Changes to a minibinder against a Band 7 domain-containing protein

The target was a Band 7 domain-containing protein from Elysia.

Target sequence, possibly a single domain of the protein: MGFETCGPDEVLVVSGCCHEHSRFISNGRVFVWPSIQQVQRLPANLMTLSVENLKAHSKNGIQVSVLGVAEVKICKNVQDILRVAAENCLGKTEEQIGNILREIVQGHQRAVIGAMNIEDIYCDRKKFSLAVFEQASNDVINMGFQLVSFKVENVLDEEGYLMARKAERARNEATQH

Starting binder sequence: DDDFSQQDALIYVILRQMLPEKEAKRVVREIRDMSNEEKVKRLREVIEENKDKLGKNERKMVRLILAVIADQ

All structures and shifts in binding were computed by a model that predicts each variant's interface, and none was measured.

Trial 1 changed the binder's Y to F at position 12, R to Q at position 16 and Q to N at position 72. Relative to the incumbent, here the starting design, the changes made the predicted interaction much weaker. In the binder's first helix, Y12 had rested on target L130 and E134, and R16 had formed a salt bridge with E134, while the terminal Q72 only grazed target Q146. The variant could not be placed reliably on the target, so its contacts were unknown. Removing the positive charge beside E134 may have mattered, but the trial did not separate the three changes. The starting design was kept.

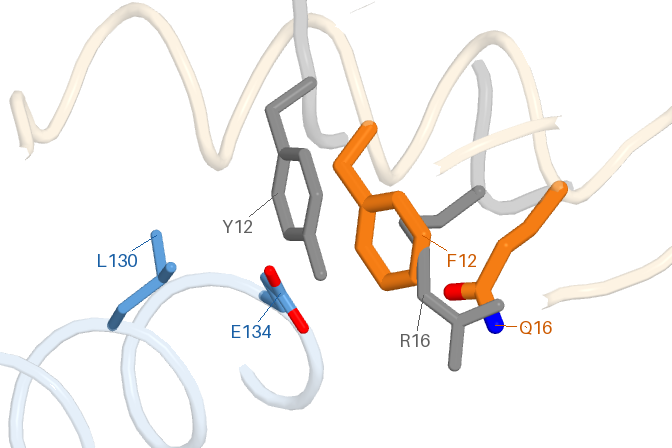
Y to F at position 12 and R to Q at position 16 near target L130 and E134, with old side chains in gray, new ones in orange and target residues in blue. Each close-up shows one of several predicted models, with close polar atoms joined by dashes; only those that persist from model to model count as bonds in the text.

Trial 2 changed D to M at position 71, in the binder's fourth helix. Predicted affinity for this variant went down sharply. D71 had lain against V78 in a target loop, and with methionine there was no trustworthy bound arrangement. A nonpolar side chain might seem a better neighbour for valine than a carboxylate, so the old contact did not explain the loss. The change was dropped.

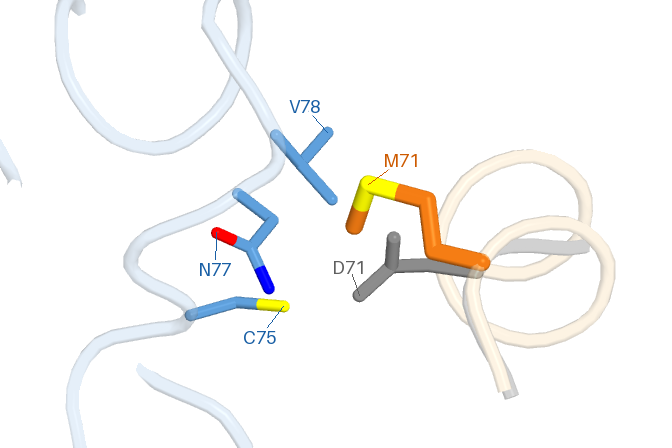
D to M at position 71, with the variant overlaid on the earlier design's pose beside target C75, N77 and V78.

Trial 3 changed M to N at position 61, also in the fourth helix. The computed verdict was that this strongly stabilized binding. M61 had packed against target N138. N61 kept that contact and added a hydrogen bond to target N142, and over in the first helix, binder Q17 gained a hydrogen bond to N138. This stretch of target helix presents amide groups, and a short side chain able to donate and accept hydrogen bonds probably suited them better than the largely nonpolar methionine. The variant became the incumbent.

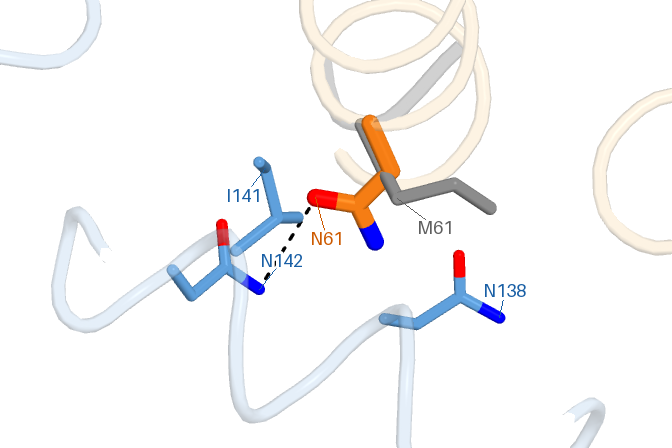
M to N at position 61, with target N138, I141 and N142.

Trial 4 changed Q to H at position 6, Q to L at position 17 and K to Y at position 60. With these in the binder, modelled affinity fell steeply. Q6 had sat against target V148, whereas H6 lay on target F133 and S149 and hydrogen bonded to the backbone of F150. L17 lost the hydrogen bond to target N138 and found no lasting partner. K60 had brushed target N142, and Y60 only brushed N142 and V84. Elsewhere, binder A9 picked up target L130 and binder V68 picked up I141, but binder Y12 left L130 and binder V13 left F133 and S137. The first helix seemed to have been unseated, although no single change could be blamed. The incumbent stayed.

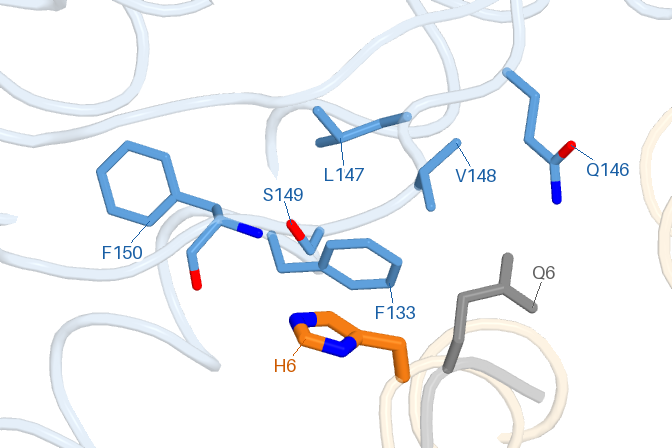
Q to H at position 6, with target F133 and the stretch from Q146 to F150.

Trial 5 changed D to E at position 3, A to L at position 9 and Q to E at position 17. The predicted binding call was a large loss. D3, in the binder's opening loop, had formed a salt bridge with target K126, but E3 made no persistent contact despite carrying the same charge. L9 still touched target F133, and E17 still hydrogen bonded to target N138. The missing salt bridge was one plausible cause, alongside the added bulk at position 9 and the new charge at position 17. None of the three was kept.

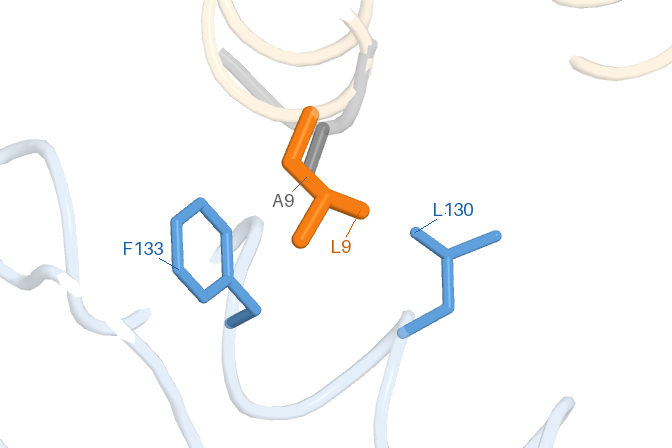
A to L at position 9, with target L130 and F133.

Trial 6 changed D to S at position 1. The variant came out roughly level with the incumbent in predicted affinity. Neither residue held a contact with the target, which suggested that the charge of this first side chain mattered little to the interface. D1 was retained.

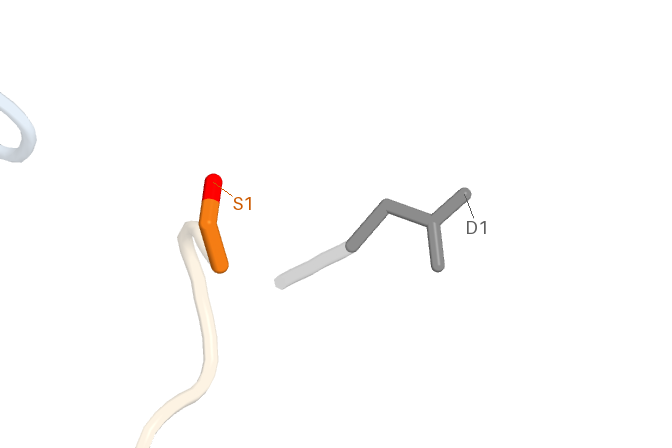
D to S at position 1, with the old binder overlaid on the new pose and no target residue near enough to draw.

Trial 7 changed Q to L at position 6, V to E at position 13 and R to Q at position 16. Compared with the incumbent, the modelled interaction was far weaker. Q6 had contacted target V148, V13 had nestled against target F133, E134 and S137, and R16 had paired with E134. No dependable complex emerged for the variant. Putting a carboxylate beside an aromatic ring and the acidic E134, while removing a nearby positive charge, would be expected to be costly, but that remained an inference. The set was discarded.

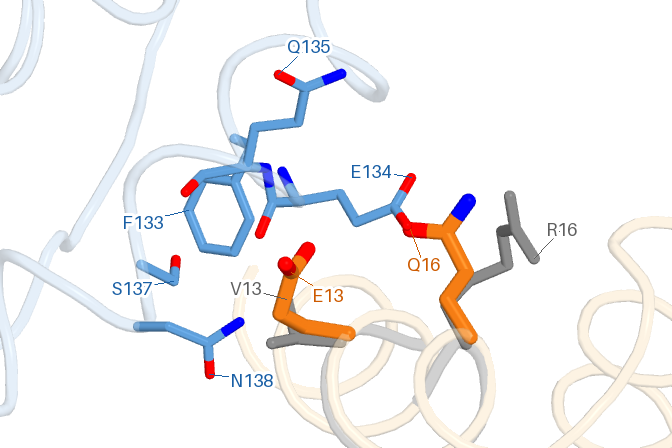
V to E at position 13 and R to Q at position 16, overlaid on the earlier design's pose near target F133, E134, S137 and N138.

Trial 8 changed A to V at position 9. Predicted affinity went down by a wide margin. A9 had touched target F133, and V9 touched both F133 and E134. Around it, however, binder F4 and Y12 lost target L130, and binder Q6 moved from target V148 to F133. Valine branches right next to the backbone, and that bulk may have pushed the first helix out of its fit. The incumbent was unchanged.

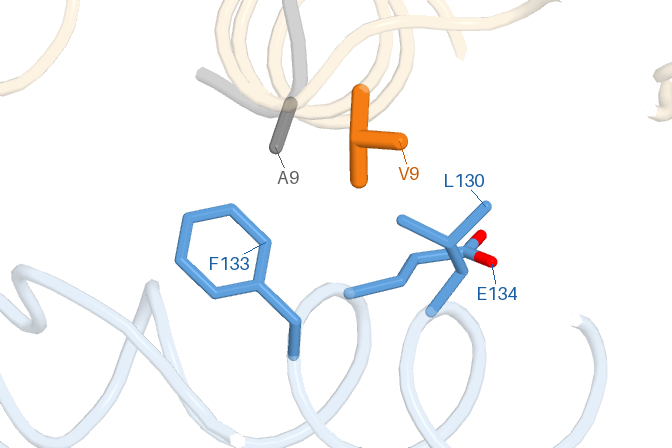
A to V at position 9, with target L130, F133 and E134.

Trial 9 changed Q to A at position 6, A to T at position 9 and Y to F at position 12. The combination was predicted to be strongly destabilizing for binding. A6 scarcely reached target V148, where Q6 had packed. T9 stayed on target F133, F12 kept target L130 but not E134, and binder F4 again came off L130. Threonine branches as valine does, so it may have caused a similar disturbance, though its effect was not isolated. These changes were set aside.

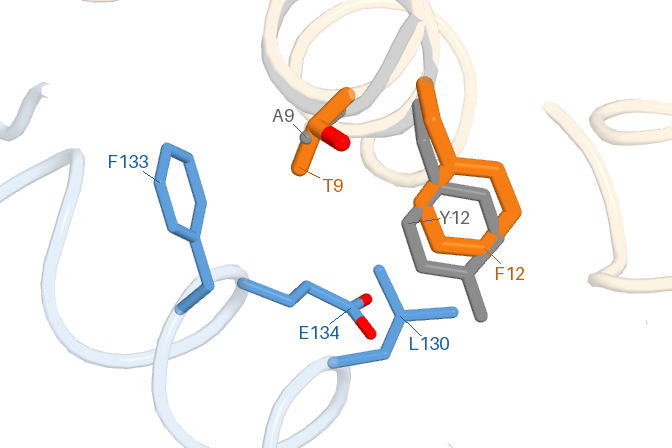
Y to F at position 12 and A to T at position 9, with target L130, F133 and E134.

Trial 10 changed A to Q at position 9. With glutamine in the binder, predicted affinity rose. Where A9 had reached only target F133, Q9 lay against both L130 and F133. Size alone therefore could not account for the valine result. Glutamine is flexible and slim near the backbone, which probably let it extend across this nonpolar patch without dislodging its neighbours. The variant, carrying Q9 and N61, became the incumbent.

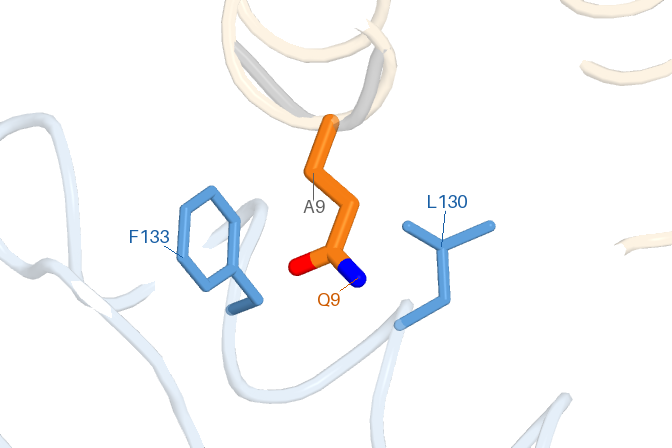
A to Q at position 9, with target L130 and F133.

Trial 11 changed L to A at position 15, L to M at position 54 and K to R at position 60. The computed call for binding was a gain. Position 15 in the first helix and position 54 in a loop had no regular contact with the target before or after. K60 had only skimmed target N142, whereas R60 hydrogen bonded to it. Arginine's reach and multiple donors offered the most visible explanation, but the other two changes could have contributed through the binder's own fold. All three were carried into the new incumbent.

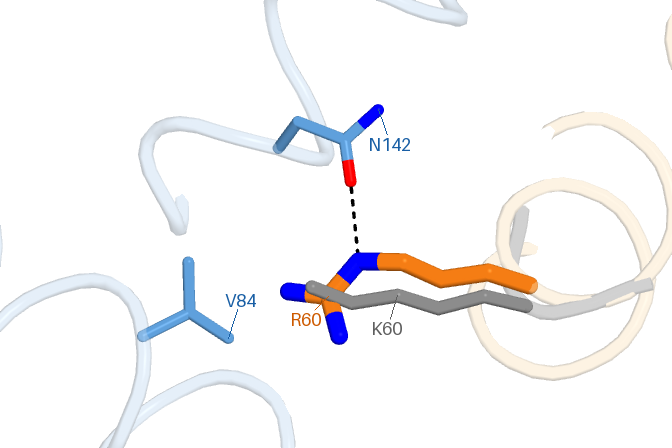
K to R at position 60, with target V84 and N142.

Trial 12 changed D to F at position 2, Q to H at position 9 and V to A at position 13. The result was a heavy loss of predicted affinity. D2 had no stable partner on the target, but Q9 had covered target L130 and F133, and V13 had met F133, E134 and S137. The variant's placement was too uncertain to read contacts from. A rigid ring at position 9 and a smaller side chain at position 13 could each have spoiled the packing around F133. The incumbent stood.

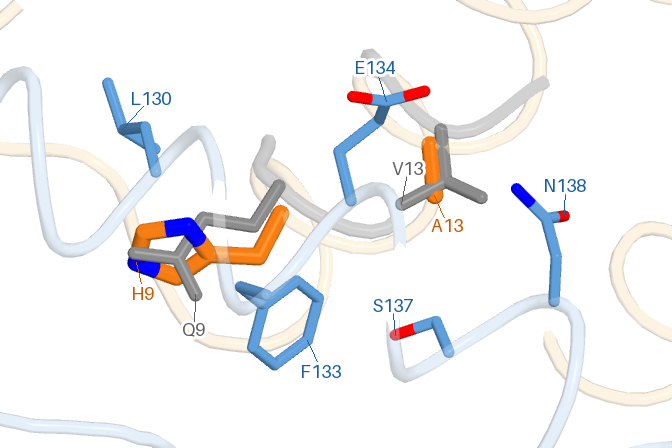
V to A at position 13 and Q to H at position 9, with target L130, F133, E134 and S137.

Trial 13 changed Y to F at position 12 on its own. Relative to the incumbent, the predicted interaction was neither clearly stronger nor weaker. F12 rested on target L130 and E134 as Y12 had, and binder R16 regained a salt bridge with E134 that had lapsed in the incumbent. The ring apparently did the work without needing the hydroxyl. This pointed toward the accompanying changes in trials 1 and 9, although those trials began from different sequences. Y12 was retained.

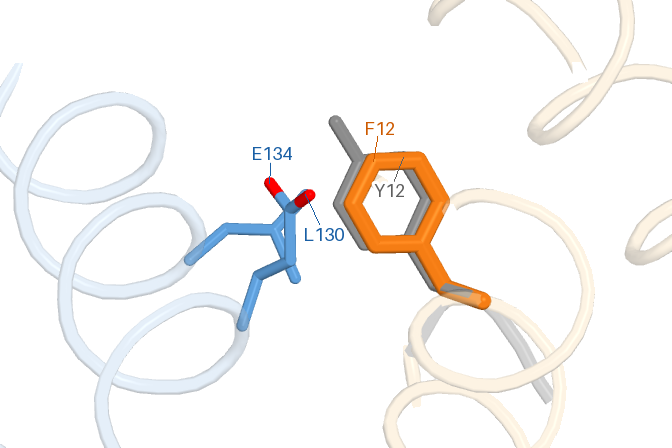
Y to F at position 12, with target L130 and E134.

Trial 14 changed D to N at position 3, Y to F at position 12 and D to L at position 71. The modelled verdict was a marked destabilization of binding. The salt bridge from D3 to target K126 became a hydrogen bond from the neutral N3. F12 kept target L130 and E134, and L71 lay on target N77 instead of V78. Since F12 alone had been neutral in the same incumbent, the large loss probably came from removing one or both aspartates. The variant was not adopted.

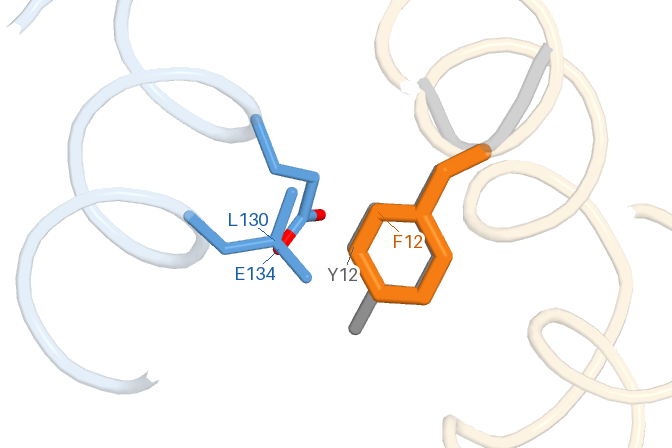
Y to F at position 12, shown beside target L130 and E134.

Trial 15 changed D to N at position 2. With this change in the binder, predicted affinity held about steady. Neither D2 nor N2 engaged the target consistently, so this charge appeared dispensable, much like that at position 1. The incumbent was kept.

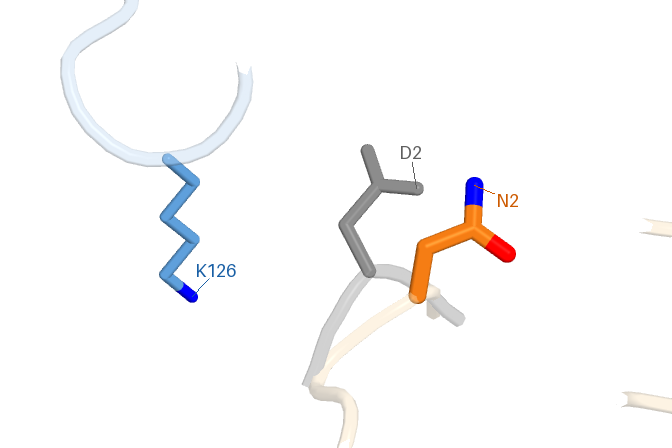
D to N at position 2, with target K126.

The best design overall was the one from trial 11, predicted to bind far better than the start and with a confidently modelled interface. It carried A to Q at position 9, L to A at position 15, L to M at position 54, K to R at position 60 and M to N at position 61.

Final binder sequence: DDDFSQQDQLIYVIARQMLPEKEAKRVVREIRDMSNEEKVKRLREVIEENKDKMGKNERRNVRLILAVIADQ

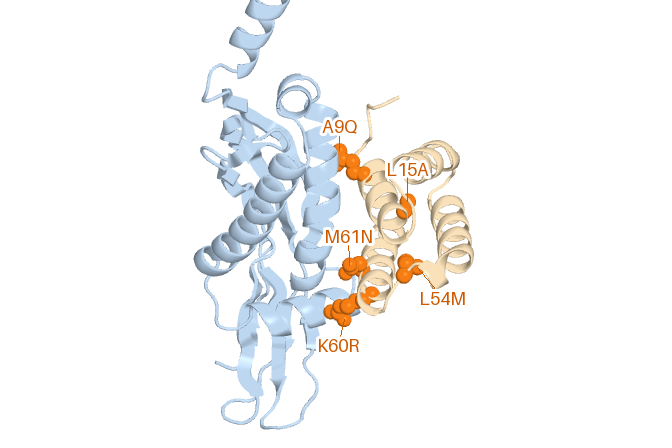
The whole final complex, with the target in pale blue, the binder in pale orange and side chains that differ from the start as orange spheres.

Against this target, the predictions favored a binder that covered target L130 and F133 with F4 and the first-helix residues Q9, L10, Y12 and V13. Position 9 did best with flexible glutamine, and position 12 accepted either tyrosine or phenylalanine. Target N138 and N142 favored hydrogen-bonding partners, most clearly binder N61, joined by Q17 and R60. Binder D3 paired with target K126, while binder Q6, R16 and D71 lay against target V148, E134 and V78, respectively. The remaining contacts were never varied: binder R63 formed a salt bridge with target D80, the nonpolar L64 and I65 covered the target's I81 and I141 patch, and binder V68 met target Q146.

The predictions most directly disfavored valine at binder position 9 and methionine at position 71. On the weaker evidence of combined changes, they also argued against leucine, threonine or histidine at position 9, an acidic or smaller residue at position 13, and replacing D3, Q6, R16 or Q17.